Substitutions in a minibinder against a Bifidobacterium Gp53 family protein

Target sequence: MRIELTVDVPPAHWVTENGPHGSHWALSRKRRALKELGYLRCLNGARGVHMAKAHVTAYVQYPSNNRADPTNAGPTAKPIIDGFTWAGLWLDDDSAHVLGPDFRREQGTTGVKGLHRIRFVVEDASAVAVGREA

Starting binder, 83 residues: MSEEERRELLRFQARLLLEDTNEYLADEDVPDFPRIVLRKIRAILTSMLRRGEEFDPEQLEVIKKVFAFFEDGEREPFLRADQ

The two are predicted to dock like this:
Amino acid sequence: MRIELTVDVPPAHWVTENGPHGSHWALSRKRRALKELGYLRCLNGARGVHMAKAHVTAYVQYPSNNRADPTNAGPTAKPIIDGFTWAGLWLDDDSAHVLGPDFRREQGTTGVKGLHRIRFVVEDASAVAVGREA
Amino acid sequence: MSEEERRELLRFQARLLLEDTNEYLADEDVPDFPRIVLRKIRAILTSMLRRGEEFDPEQLEVIKKVFAFFEDGEREPFLRADQ
């Protein structure tokens, strides 16, 4: 089983590893908004879908043709994936239940200034045993 | 969106805010005034979630605005302990 969940991330919610400053409150607000985006996207695109174990690939699309490394989207993707957990896509987003995300760069730009887009490809991996064989 | 889906969303939003309220209250750098407000917010959100009663979406929006007010950078000097 394979699903795709595409999330548009406004510039106000985009978080990088080198995000500035001691505004930890602003960072918490961004993370909360990202969790909500993930939750809503999962409910709208995959309501009632549950995978005992999943592999996730995150295709990151940038607003420009820069050369940014898509792994820098990690801080943005993590709360979105937490939102998928809250929506019931899997029991928990730890390594026993979620493989990845593996980050890749999506071709082309989003076409909207400041807007990033992450297309999450979620593939059922429950044939890989959970628990004792992990 | 159905009314049941809307109530589910409001409940999720309340749970998210409660999670963050608890994280802020565990943060040793939060000054006394925001801490007092956060304890009141925690009580309100806990009551909403435990009773399973109808959520007031306007009250939830007020709580979101209070969070945004604390979380915007203009309050940062008042949140630092070493002034």

The target site is mostly helical, comprising His24, Trp25, Ala26, Ser28, Arg29, Arg31, Arg32, Lys35, Glu36, Tyr39, Leu40 and Trp86, with Ser23 and Arg47 in loops. All structures and binding changes here are computed, not measured. Each design is built on the best design so far and compared with it, and every substitution is in the binder.

1. Problem: Arg15, in helix 1, rests against target Trp86. Is Arg15Asn predicted to be neutral for binding? Solution: No, it is predicted to be beneficial, and it is carried forward. Asn15 still touches Trp86, so a long cationic side chain seems unnecessary here. Shedding positive charge near a basic surface may help.

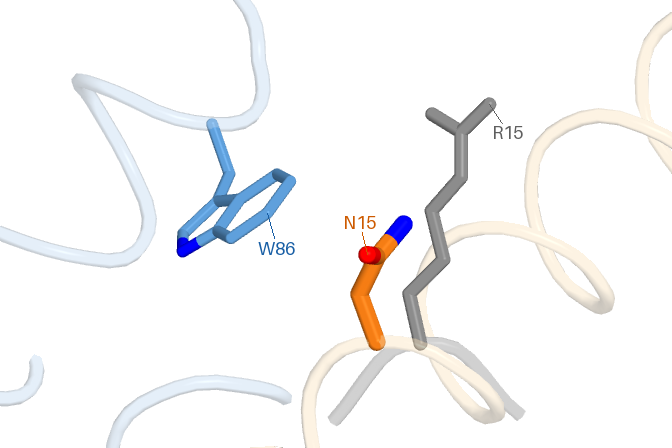
Arg15Asn beside target Trp86, with the old side chain gray, the new one orange and target residues blue. Only one of the repeated predictions is pictured each time, with dashes for its possible hydrogen bonds; a bond that most other predictions lack is treated as absent in the text.

2. Problem: In helix 1, Glu8 forms a salt bridge with target Arg47, and Phe12 lies against target Glu36, Tyr39 and Trp86. Does Glu8Pro/Phe12Trp help or harm predicted binding? Solution: It harms it greatly and is dropped. No reliable complex emerges. Proline may disrupt the helix, or tryptophan may be too bulky.

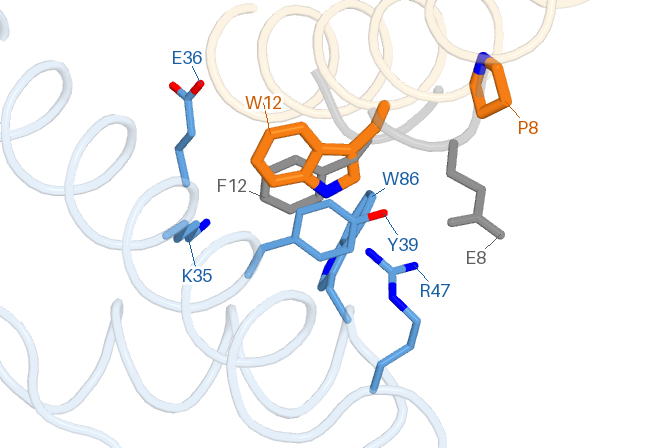
Glu8Pro/Phe12Trp with target Lys35, Glu36, Tyr39, Arg47 and Trp86.

3. Problem: Leu38 in helix 2 grazes target Trp25, and Phe67 in helix 3 grazes target Arg32. Is Leu38Met/Phe67His tolerated without loss of predicted affinity? Solution: No, much is lost, and the pair is discarded. The binder's placement becomes uncertain. Such faint contacts explain little, but these hydrophobic residues may support the binder's own fold.

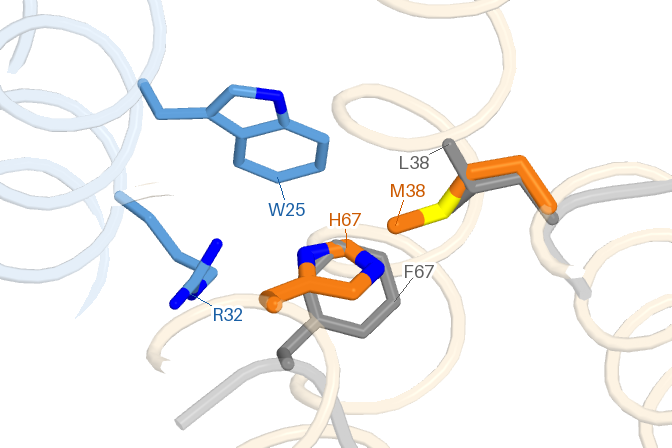
Leu38Met/Phe67His with target Trp25 and Arg32.

4. Problem: Tyr24 in helix 1 touches target His24, Trp25 and Ser28, while Ala81, in a loop, has no lasting target contact. Is weaker binding predicted for Tyr24Met/Ala81Glu? Solution: No, much better binding is predicted, and both are kept. Met24 retains target His24 and Trp25, and Glu81 stays clear. Binder Asp20 gains a hydrogen bond to target Ser28. Binder Pro34 and Phe67 meet target Trp25 as Val30 leaves it, and binder Glu71 loses its salt bridge to target Arg32. Flexible methionine may let the surfaces settle together, though neither substitution is tested alone.

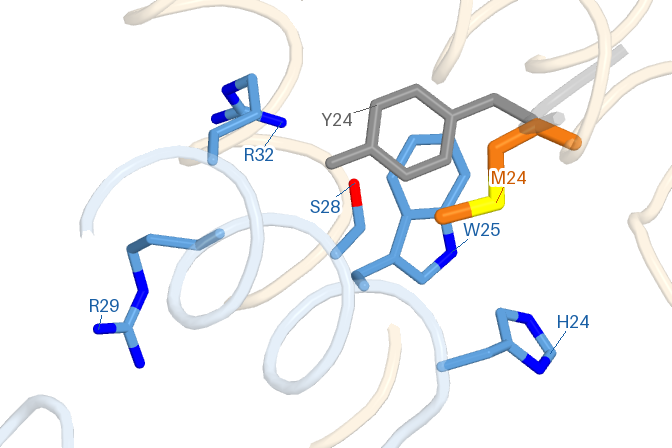
Tyr24Met with target His24, Trp25, Ser28, Arg29 and Arg32.

5. Problem: Glu5 in helix 1 pairs with target Arg47, and Phe70 in helix 3 leans on target Trp25. How does Glu5Asp/Phe70Tyr look for binding? Solution: Poor; predicted binding deteriorates, so neither is kept. Both interactions survive, leaving the decline unexplained by the contacts.

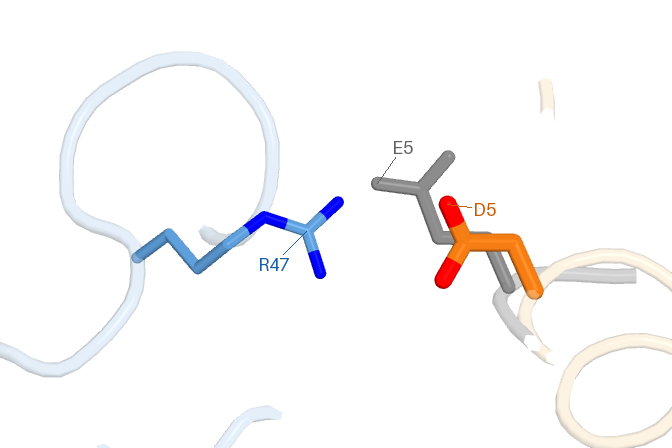
Glu5Asp with target Arg47.

6. Problem: With Phe70 lying against target Trp25, is Phe70Trp alone expected to be neutral? Solution: No, it is predicted to be strongly detrimental and is dropped. Trp70 still meets Trp25, but binder Phe12, Asp20 and Met24 lose packing with target Lys35, Arg32 and His24, respectively. The larger ring probably disturbs the fit along helix 1.

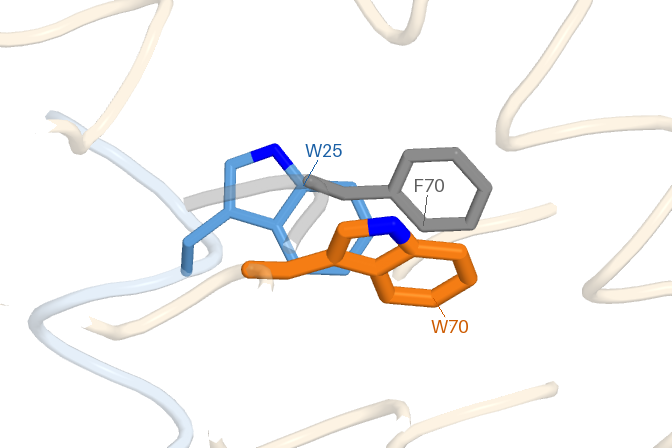
Phe70Trp with target Trp25.

7. Problem: Phe70 and its helix 3 neighbor Glu74 both touch target Trp25, and Glu74 hydrogen-bonds to target Ser23. Does Phe70Met/Glu74Leu help or harm? Solution: It harms predicted binding severely and is set aside. The binder shifts, Met70 has no steady target contact, and Leu74 keeps Trp25 but loses Ser23. Removing either the aromatic ring or the polar anchor could be responsible.

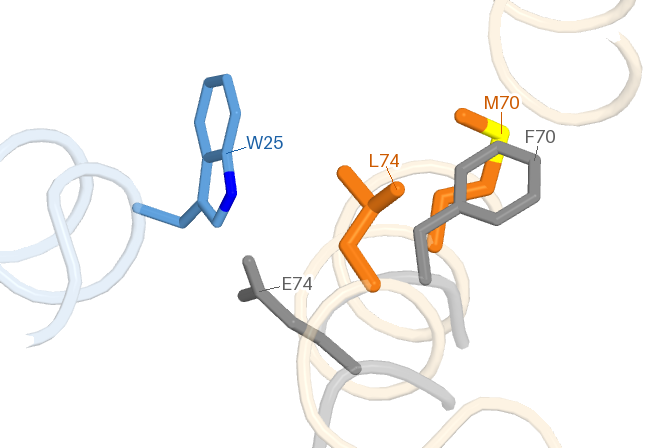
Phe70Met/Glu74Leu near target Trp25, with the old binder laid onto the new pose.

8. Problem: Leu16 in helix 1 sits against target Arg32 and Lys35, and loop residue Asp27 brushes target His24. Is Leu16Phe/Asp27Leu tolerated without loss of modelled affinity? Solution: No, predicted affinity falls, and the pair is dropped. Phe16 trades target Arg32 for Trp86, while Leu27 settles against target His24. Leucine at 16 may better fit the hydrocarbon stems of the basic side chains.

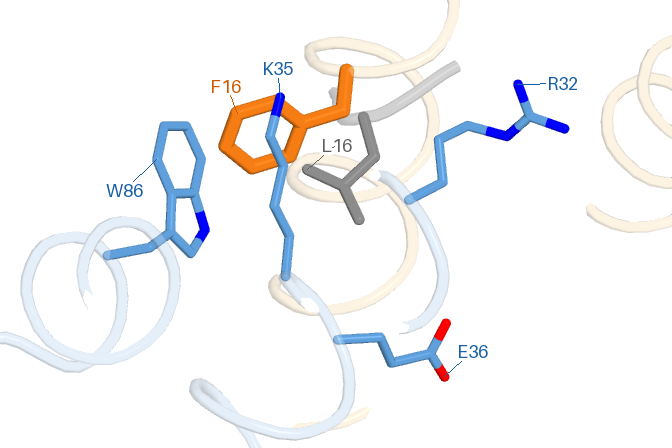
Leu16Phe with target Arg32, Lys35, Glu36 and Trp86.

9. Problem: Phe12 contacts target Lys35, Glu36, Tyr39 and Trp86. Glu71 in helix 3 touches target Trp25 and Ala26 and pairs with target Arg29. Is Phe12Ile/Glu71Asp expected to bind less well than the best design so far? Solution: Yes, far weaker binding is predicted, so neither is retained. The model finds no dependable arrangement. Both side chains shrink, possibly loosening separate parts of the interface at once.

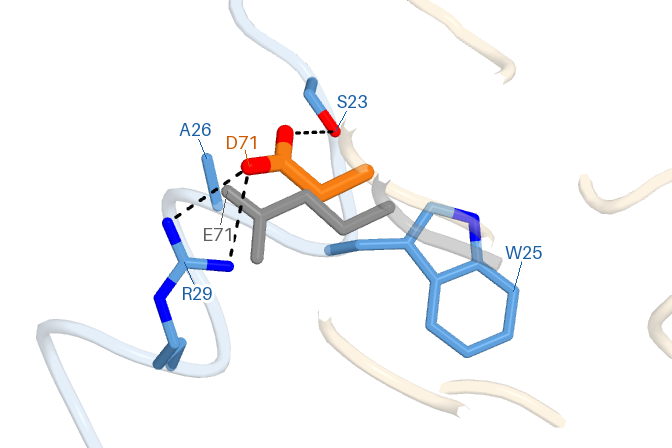
Glu71Asp with target Ser23, Trp25, Ala26 and Arg29.

10. Problem: Asp27 only skims target His24, and Pro34 in helix 2 rests on target Trp25. How does Asp27His/Pro34Gln look? Solution: Promising: predicted binding improves, and both are carried forward. His27 lies against target His24, to which binder Asp29 now hydrogen-bonds, and Gln34 hydrogen-bonds to target Trp25. Together these gains appear to outweigh some lost packing at target Arg32 and Lys35.

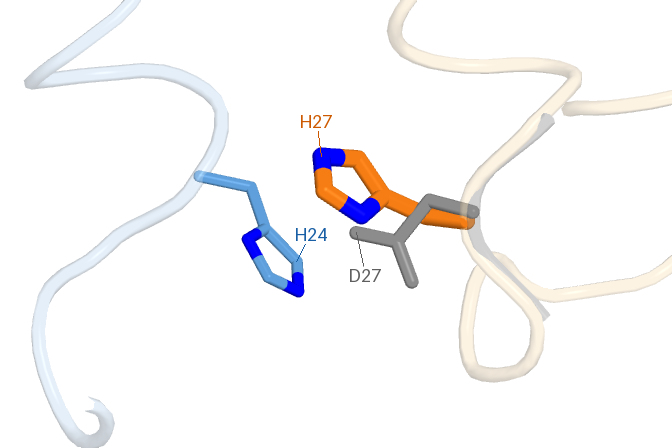
Asp27His with target His24.

11. Problem: Glu5 pairs with target Arg47, while Asp20 in helix 1 hydrogen-bonds to target Ser28 and forms a salt bridge with target Arg32. Is Glu5Asp/Asp20Ile predicted to be neutral? Solution: No, it is modelled as very detrimental and is discarded. Asp5 keeps its bridge, but Ile20 merely touches Arg32. Losing the polar interactions at position 20 is the likelier cause.

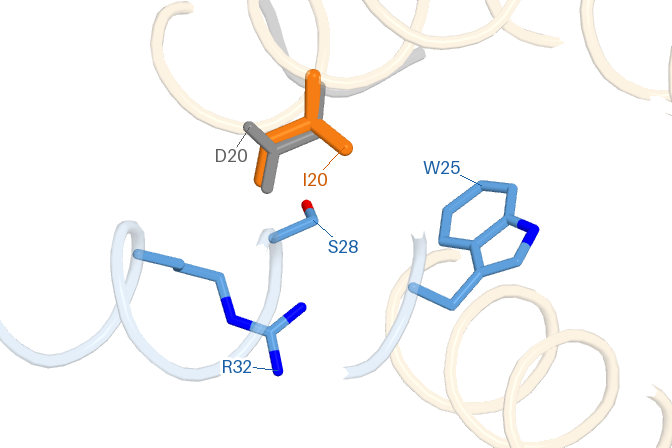
Asp20Ile with target Trp25, Ser28 and Arg32.

12. Problem: Neither Glu3 in helix 1 nor Lys65 in helix 3 steadily contacts the target. Does Glu3Pro/Lys65Arg help or harm predicted binding? Solution: Neither, really, and the best design so far stands. Both new residues remain off the interface. Proline is often accommodated at the start of a helix, and arginine preserves the charge.

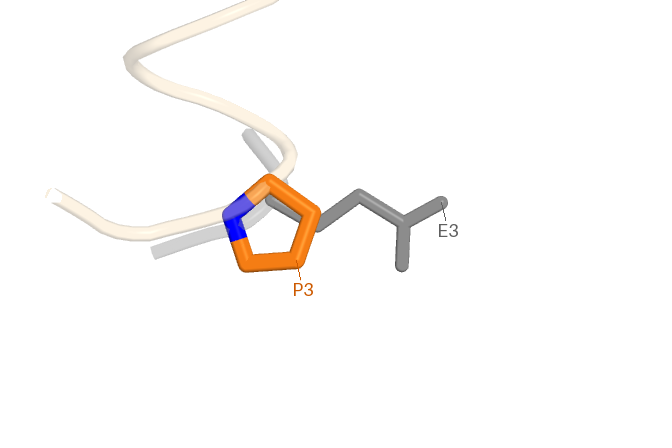
Glu3Pro, with no target residue close enough to draw.

13. Problem: Glu5 bridges to target Arg47, and Phe12 touches target Glu36, Tyr39 and Trp86. Is Glu5Asp/Phe12Leu tolerated without loss of computed affinity? Solution: No, affinity is predicted to drop, so the pair is not kept. Asp5 holds the bridge, while Leu12 retains Tyr39 and Trp86 but loses Glu36. Leucine may fill this space less fully, although a cost from Asp5 cannot be excluded.

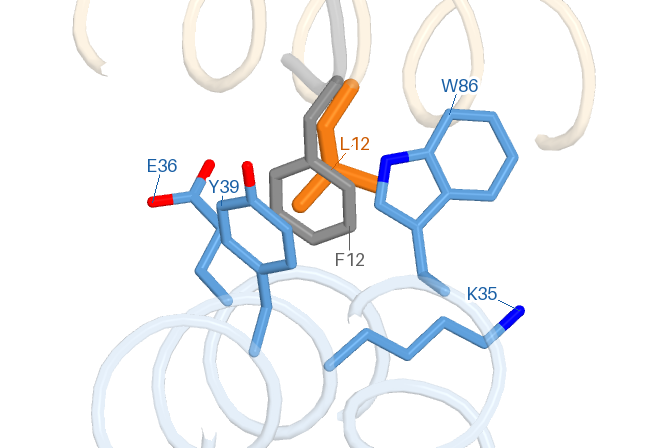
Phe12Leu with target Lys35, Glu36, Tyr39 and Trp86.

14. Problem: Glu71 lies along target Trp25, Ala26 and Arg29, forming a salt bridge with the last. Is weaker binding predicted for Glu71Asp alone? Solution: Yes, much weaker binding is expected, and the substitution is dropped. Asp71 keeps the bridge and Trp25 but loses packing against Ala26 and Arg29. Since the charge is unchanged, glutamate's extra reach appears to matter, which could also explain design 9.

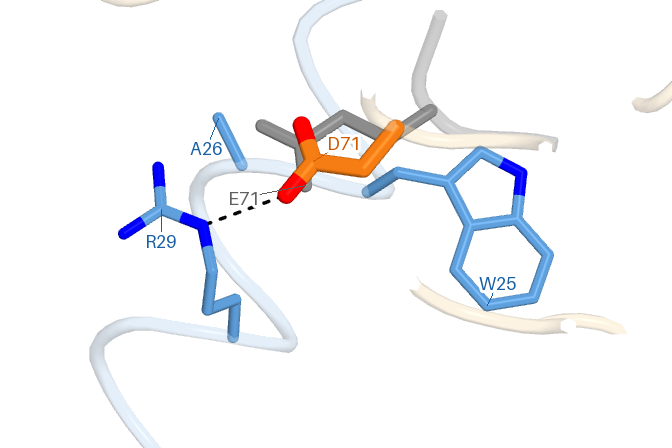
Glu71Asp with target Trp25, Ala26 and Arg29.

15. Problem: Asp20 engages target Ser28 and Arg32, and Gln34 hydrogen-bonds to target Trp25. How does Asp20Ser/Gln34Asp look? Solution: Very poor; predicted binding deteriorates sharply, and neither is adopted. Both hydrogen bonds persist, but Ser20 cannot form the Arg32 salt bridge, and binder Glu71 loses its bridge to target Arg29. A new one between binder Glu23 and target Lys35 apparently fails to compensate.

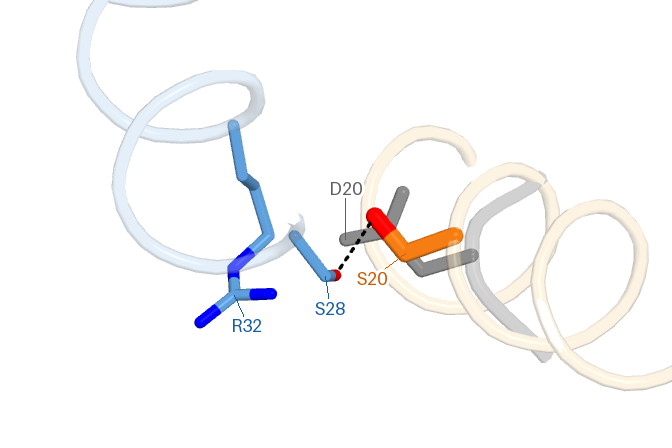
Asp20Ser with target Ser28 and Arg32.

16. Problem: Leu16 touches target Arg32, Lys35 and Trp86, and Asp20 pairs with Arg32 while hydrogen-bonding to target Ser28. Is Leu16Phe/Asp20Asn predicted to be neutral? Solution: No, a large loss is predicted, and the pair is dropped. Phe16 exchanges target Trp86 for Arg31. Asn20 hydrogen-bonds to Ser28 and Arg32 but is uncharged. As in designs 11 and 15, the missing carboxylate is a plausible cause, though Phe16 may contribute.

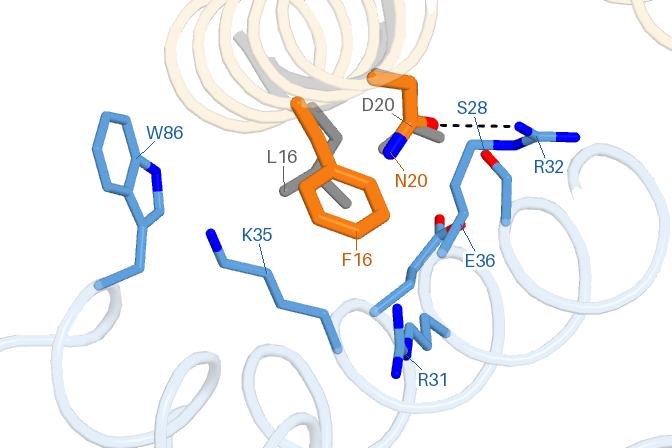
Leu16Phe/Asp20Asn with target Ser28, Arg31, Arg32, Lys35, Glu36 and Trp86.

The best overall is design 10, carrying Arg15Asn/Tyr24Met/Asp27His/Pro34Gln/Ala81Glu. Its interface is modelled with confidence, and it is predicted to bind far better than the starting binder.

Final sequence: MSEEERRELLRFQANLLLEDTNEMLAHEDVPDFQRIVLRKIRAILTSMLRRGEEFDPEQLEVIKKVFAFFEDGEREPFLREDQ

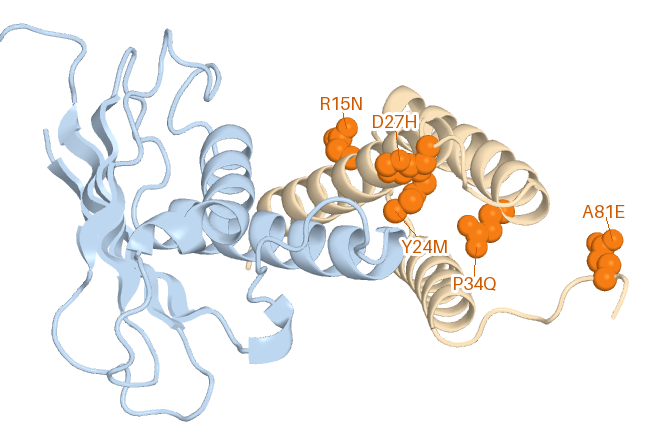
The final complex, with the target pale blue, the binder pale orange and side chains that differ from the start as orange spheres.

The predictions favor a binder that surrounds target Trp25 with hydrophobic Met24, Leu38, Phe67 and Phe70 and a hydrogen bond from Gln34. Nearby, binder His27 and Asp29 meet target His24, and binder Glu74 hydrogen-bonds to target Ser23 and the adjoining backbone. Along helix 1, the predictions favor Phe12 against target Tyr39 and Trp86, a small neutral Asn15, and Leu16 against target Arg32 and Lys35.

The target's basic residues are met by acids, notably binder Asp20 at Arg32 and the full-length Glu71 at Arg29. Binder Glu5, Glu19 and Glu23 add salt bridges to target Arg47, Lys35 and Arg31, respectively.

The clearest things to avoid are enlarging Phe70 to tryptophan and shortening Glu71, each predicted to be costly alone. Removing the charge at 20, replacing Phe12, placing phenylalanine at 16 and shortening Glu5 also look unfavorable, though each appears only alongside another substitution.